The starting design is a 67-residue minibinder that sits with two helices against its target, a bacterial DUF5615 domain-containing protein. All structures and effects on binding described here are computed predictions, not laboratory measurements.

Target: MKILIDMNLPPRWVQVFAAESWEALHWSEVGAPTASDREIMAWAGDKGYVVFTHDLDFSALLAATQGEGPSVIQVRTQNVLPEAIGTLVINAMKQFQHELEKGALITIDPHRARSRILPFKT

Starting design: SEAMKRFQAKGVMNFAELLLSDAQEGDMEKEEALEHHEVFLKNYGEVFTEAQRQRLEEILAEIRAVQ

Here is the predicted structure of the unmutated complex.
Amino acid sequence: MKILIDMNLPPRWVQVFAAESWEALHWSEVGAPTASDREIMAWAGDKGYVVFTHDLDFSALLAATQGEGPSVIQVRTQNVLPEAIGTLVINAMKQFQHELEKGALITIDPHRARSRILPFKT
Amino acid sequence: SEAMKRFQAKGVMNFAELLLSDAQEGDMEKEEALEHHEVFLKNYGEVFTEAQRQRLEEILAEIRAVQ
Repeated sequence: MKILIDMNLPPRWVQVFAAESWEALHWSEVGAPTASDREIMAWAGDKGYVVFTHDLDFSALLAATQGEGPSVIQVRTQNVLPEAIGTLVINAMKQFQHELEKGALITIDPHRARSRILPFKT
Repeated sequence: SEAMKRFQAKGVMNFAELLLSDAQEGDMEKEEALEHHEVFLKNYGEVFTEAQRQRLEEILAEIRAVQ
């Protein structure tokens, strides 16, 4: 699994995902810090990365493509440090690995993670 | 590009329904859900059908009613 970490999340997540033998990049290693969410999503789609973010805007962009964009993992917790949510995030990504190959939205709340495969409604 | 926005508007409406469900279940603050729905109107309002606009207004009202 290849993971692109949004600018607004700690770069240390790269090491957390690498410990699971997943390839991970923080956007600061990839492109301009001023890049738009659309540019970041386009890059992730072209390179086969799942976007890991705290920002609802990436989830909205995925919804607008009706699931043809890169998959998005959106964290909706107050604390986004690996020490606080690392186990929850890793377990969710393992649980939904198959869905993440298909343009899914995974939302991670303090008490649960849910797969939102798009398009959501027929 | 109008056809592309209409395609995207359909996906955005599905996401708006999902955010309403999240707010009703307490998984998203209602103020946050309201802000995102206003962004949907700003970005896609010109290409929403009348039915889609009406449904989004109903969604906003239901979010405001969340306790």

On the binder's first helix, Phe7, Gln8, Lys10, Val12 and Phe15 cover the target from Ser59 to Gln66, and Leu18 meets target Arg116 and Phe120. Binder Asp22 forms salt bridges with target Arg114 and Arg116, as does Asp27, in the binder's loop, with target Arg112. From the second helix, His36 and Phe40 rest on target Leu56 and Ala60. Each variant mutates the best binder so far, called the reference, and is compared with it.

## Asp27Glu and Tyr44Arg

What do Asp27Glu and Tyr44Arg together do to the strength of the complex?

Result: They are predicted to weaken it greatly. In the reference, Asp27 pairs with target Arg112, and Tyr44, on the second helix, grazes target Ala64. The variant cannot be placed reliably, and this pairing cannot show which mutation is responsible.

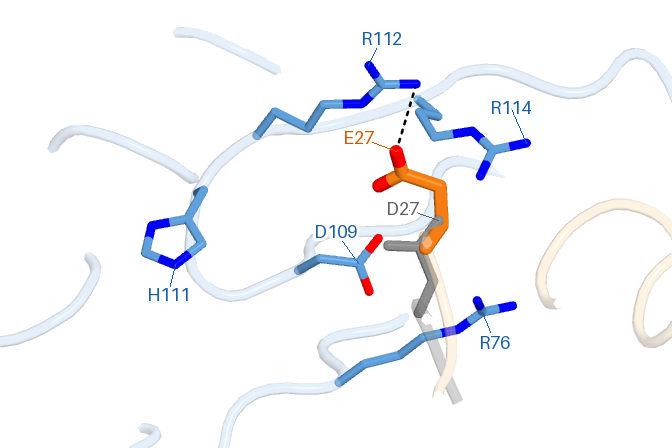
Asp27Glu, old side chain gray and new orange, with target Arg76, Asp109, Arg112 and Arg114 in blue. Throughout, dashed lines are the polar contacts of just the one model drawn; some don't hold up in repeat predictions, and the text doesn't count them.

## Lys42Arg

After Lys42Arg, does the binder bind more or less avidly?

Result: Apparently neither; predicted binding looks unchanged. Lys42, on the second helix, has no consistent partner. Arginine forms a salt bridge with target Asp57, and binder His36 gains a hydrogen bond to target Ser59, yet these bring no clear benefit. Lysine stays.

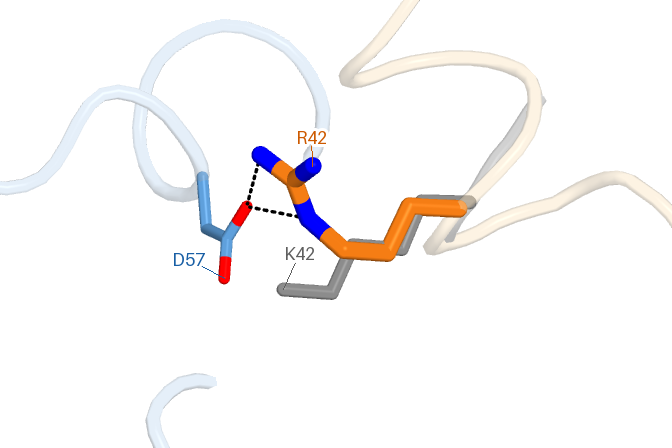
Lys42Arg beside target Asp57, with the old binder laid onto the new pose.

## Phe15Asn

Would Phe15Asn count as an affinity-maturing mutation?

Result: No, it sharply erodes predicted affinity. The phenylalanine ring lies on target Ser59 and Ala63, whereas the variant has no dependable binding position. Small, polar asparagine probably cannot replace the ring's broad nonpolar surface.

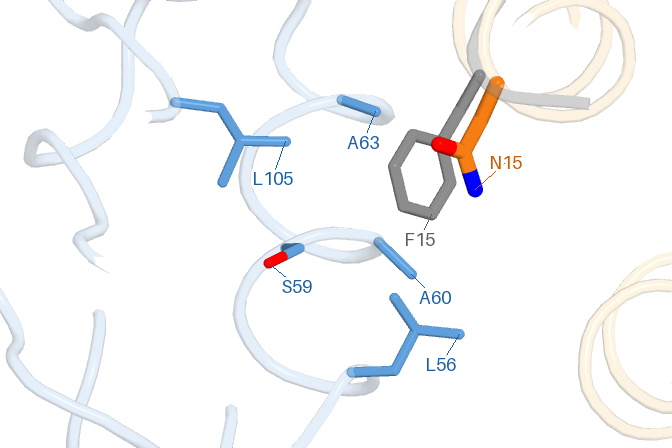
Phe15Asn laid onto the reference pose, near target Ser59, Ala60 and Ala63.

## Tyr44Arg

Is the variant with Tyr44Arg alone predicted to be the better binder?

Result: No, it is predicted to be far worse. Although tyrosine only brushes target Ala64, replacing it leaves the binder's placement uncertain. A charged side chain may be unwelcome by this nonpolar surface, and this mutation could account for the earlier pair's loss.

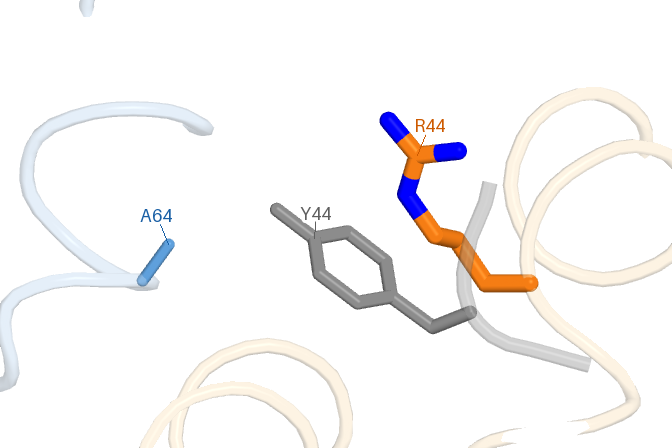
Tyr44Arg laid onto the reference pose, beside target Ala64.

## Phe15His and Glu25Ile

How does binding shift, if at all, with Phe15His and Glu25Ile?

Result: Predicted binding shifts far downward. No trustworthy arrangement of the complex emerges. Glu25, on the first helix, has no regular target contact, so the likelier cause is putting smaller, more polar histidine against target Ser59 and Ala63, though the two effects are not separated.

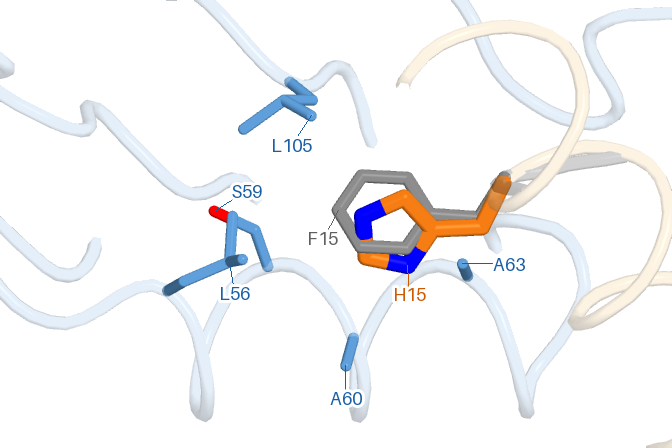
Phe15His laid onto the reference pose, near target Ser59, Ala60 and Ala63.

## Gly11Gln

What does Gly11Gln do to the strength of the complex?

Result: It weakens the modelled complex. Gly11, on the first helix, lightly touches target Ala63 and Gln66, and with glutamine the binder's position becomes unclear. There may be too little room here for a long side chain.

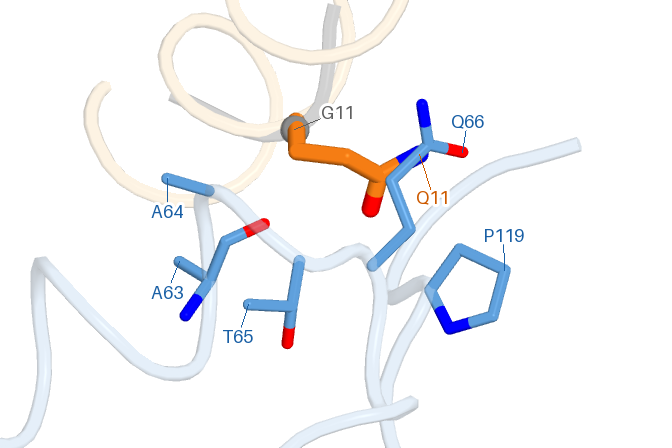
Gly11Gln laid onto the reference pose, near target Ala63, Gln66 and Pro119.

## Asp27Glu

After Asp27Glu alone, does the binder bind more or less avidly?

Result: Much more avidly, the prediction suggests. The loop residue trades its salt bridge with target Arg112 for backbone hydrogen bonds with target Arg112 and Arg114. Glutamate keeps the negative charge and adds one methylene, which may let the loop settle better against this basic strand. This variant becomes the reference.

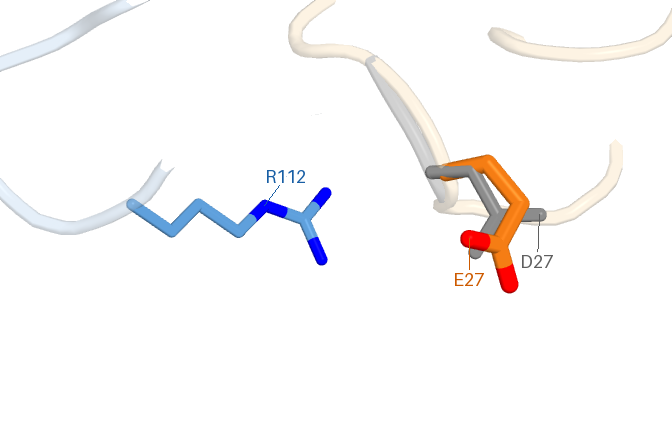
Asp27Glu beside target Arg112, with the old binder laid onto the new pose.

## Tyr44Ile

Would Tyr44Ile count as an affinity-maturing mutation?

Result: No, computed affinity falls steeply. In the current reference, Tyr44 nestles among target Arg38, Ala60, Leu61 and Ala64, while the isoleucine variant finds no convincing fit. Hydrophobicity alone seems insufficient, perhaps because a short, branched side chain lacks a ring's reach and flat face.

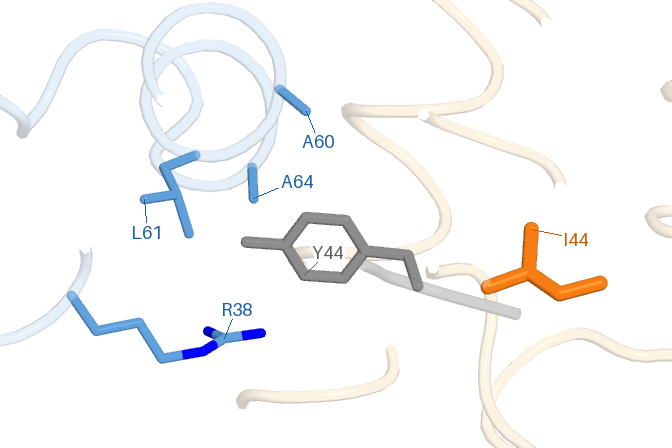
Tyr44Ile laid onto the reference pose, among target Arg38, Ala60, Leu61 and Ala64.

## Tyr44Phe

Is the Tyr44Phe variant predicted to be the better binder?

Result: Yes, it is predicted to be far better. Phenylalanine touches the same four target residues, while binder His36 gains packing against target Leu56 and a hydrogen bond to target Ser59. Keeping the ring without its polar hydroxyl probably suits this largely nonpolar patch. Phe44 joins Glu27 in the reference.

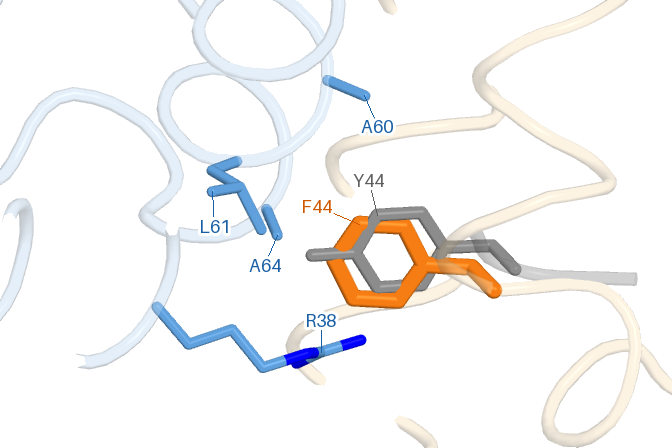
Tyr44Phe among target Arg38, Ala60, Leu61 and Ala64.

## Phe15Arg

How does binding shift, if at all, with Phe15Arg?

Result: It shifts sharply downward in the prediction. Phe15 now reaches target Leu105 and Leu118 as well as Ser59 and Ala63. With arginine the binder cannot be positioned with confidence, plausibly because burying a charge among leucines is costly.

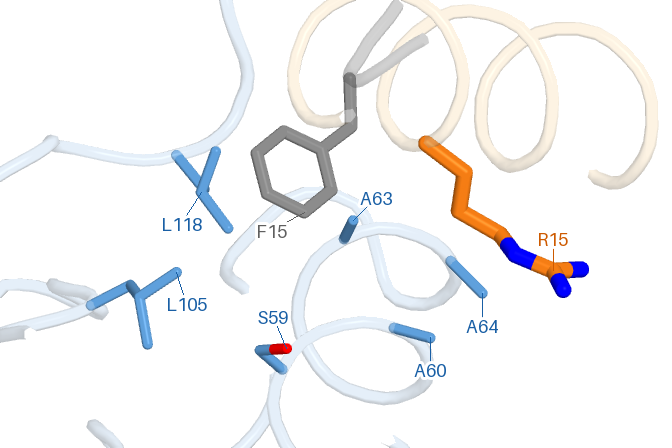
Phe15Arg near target Ser59, Ala63, Leu105 and Leu118.

## Lys42Arg in a new setting

What does Lys42Arg do to the strength of the current complex?

Result: Nothing notable is predicted. Lys42 now lies against target Asp57 and forms a salt bridge with it. Arginine keeps the bridge without the packing, so either positive side chain seems to serve. Lysine is retained.

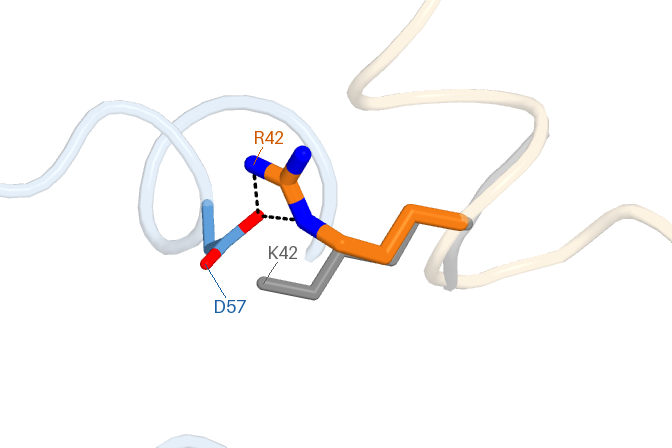
Lys42Arg beside target Asp57.

## Val39Met

After Val39Met, does the binder bind more or less avidly?

Result: Less avidly, it seems from the prediction. Both side chains reach from the second helix to target Leu56 and Asp57. Binder Glu27 gains a backbone hydrogen bond with target Arg114, but binder His36 loses contact with Leu56. The longer methionine may crowd a spot that compact valine fits.

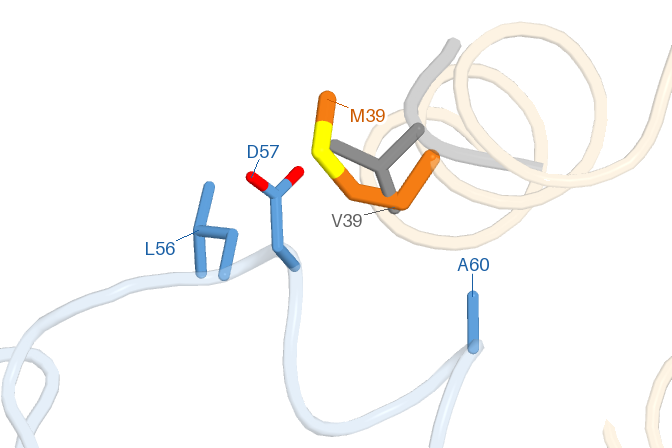
Val39Met near target Leu56, Asp57 and Ala60.

## Phe40Ile and Asn43Leu

Would Phe40Ile with Asn43Leu count as affinity maturation?

Result: Yes, the pair raises predicted affinity. On the second helix, Ile40 only skims target Ala60, where phenylalanine rests more fully. Leu43 keeps a backbone hydrogen bond with target Arg38 and exchanges asparagine's hydrogen bond to target Asp57 for packing against Asp57 and Leu61. Binder Phe15 and Glu35 also gain contact with target Ala60 and Leu56, respectively. Broader nonpolar contact may explain the gain, but neither mutation can be credited alone. Both enter the reference.

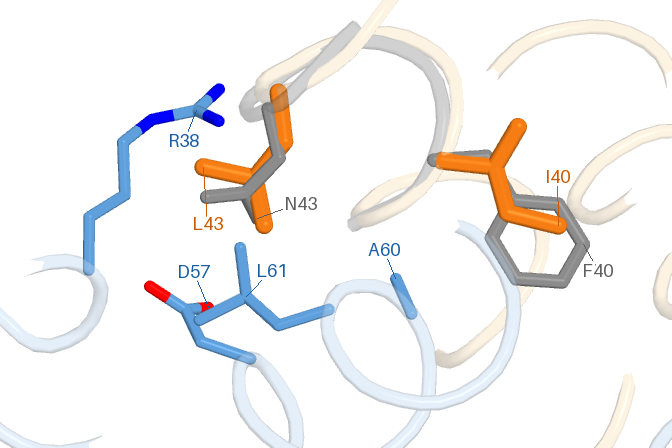
Phe40Ile and Asn43Leu near target Arg38, Asp57, Ala60 and Leu61.

## Phe15Leu and Glu32Phe

Is the variant with Phe15Leu and Glu32Phe predicted to be the better binder?

Result: No, it is predicted to be much worse. Leu15 still touches target Ala60 and Ala63 but loses Ser59, Leu105 and Leu118. On the second helix, Phe32 lies against target Leu56 and Arg76 and removes a like charge near target Asp109, but forfeits glutamate's salt bridges with target Arg76 and Arg114. Binder Glu35 also loses its bridge to Arg76, while binder Glu27 gains one to Arg114. Lost packing, lost charge pairing or both could be responsible.

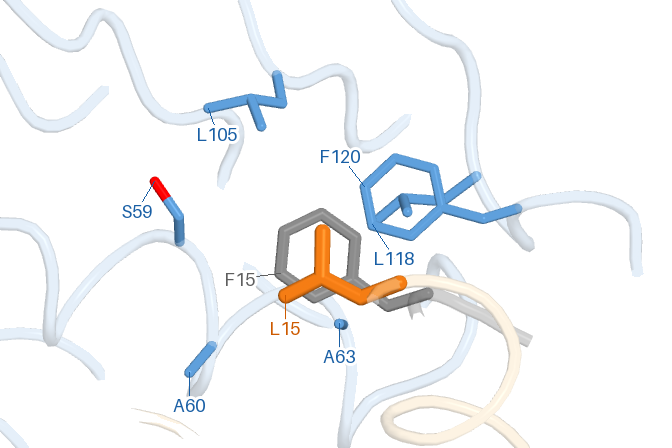
Phe15Leu near target Ser59, Ala60, Ala63, Leu105 and Leu118.

## Lys10Thr

How does binding shift, if at all, with Lys10Thr?

Result: Predicted binding does not shift appreciably. Either residue leans from the first helix onto target Gln66, suggesting that this contact needs neither lysine's length nor its charge. The reference stands.

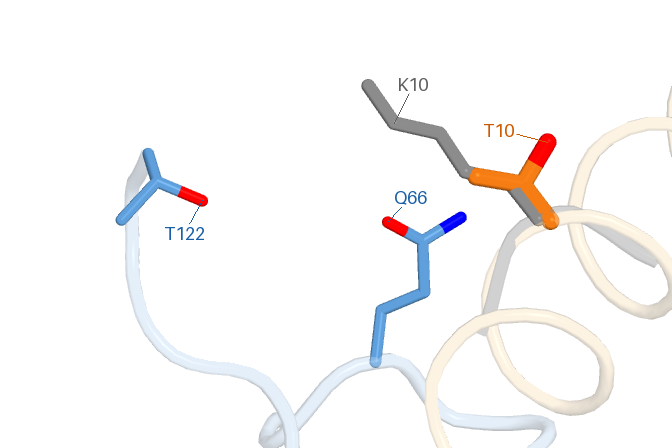
Lys10Thr near target Gln66 and Thr122.

## Leu18Tyr

What does Leu18Tyr do to the strength of the complex?

Result: Nothing notable, as modelled. Leucine on the first helix touches target Arg116, whereas tyrosine meets target Pro119 instead. One contact may offset the other, and the mutation is not carried forward.

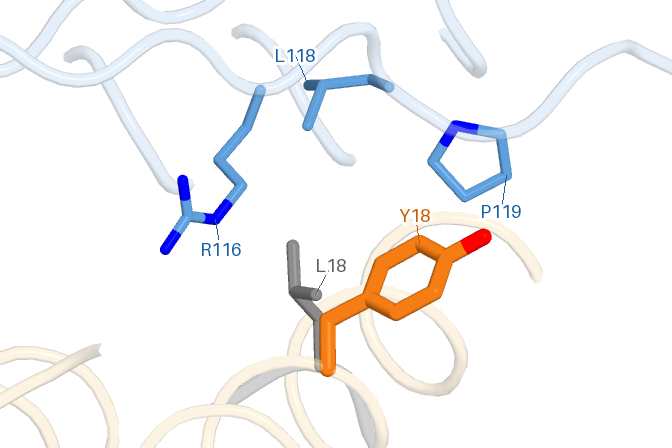
Leu18Tyr near target Arg116, Leu118 and Pro119.

## The overall best design

The best design carries Asp27Glu, Phe40Ile, Asn43Leu and Tyr44Phe. Its interface is confidently modelled, and it is predicted to bind far better than the starting design.

Final design: SEAMKRFQAKGVMNFAELLLSDAQEGEMEKEEALEHHEVILKLFGEVFTEAQRQRLEEILAEIRAVQ

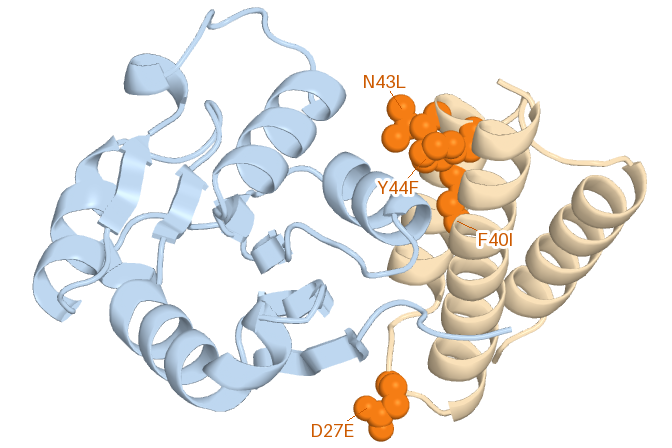
The whole final complex, target pale blue and binder pale orange, with the side chains that differ from the start as orange spheres.

## What does this target want from a binder?

The predictions favor phenylalanine at binder positions 15 and 44, both against the target helix bearing Ala60, Ala63 and Ala64. Nearby, they favor the binder's compact Val39 and, as a pair, its nonpolar Ile40 and Leu43. Acidic side chains face the target's Arg76, Arg112, Arg114 and Arg116: glutamate is preferred to aspartate at binder position 27, while binder Asp22, Glu32 and Glu35 supply salt bridges whose separate worth is untested.

Binder positions 10, 18 and 42 tolerate the alternatives tried. The predictions argue against charged, polar or nonaromatic side chains at 15 and 44, and against added bulk at 11 and 39.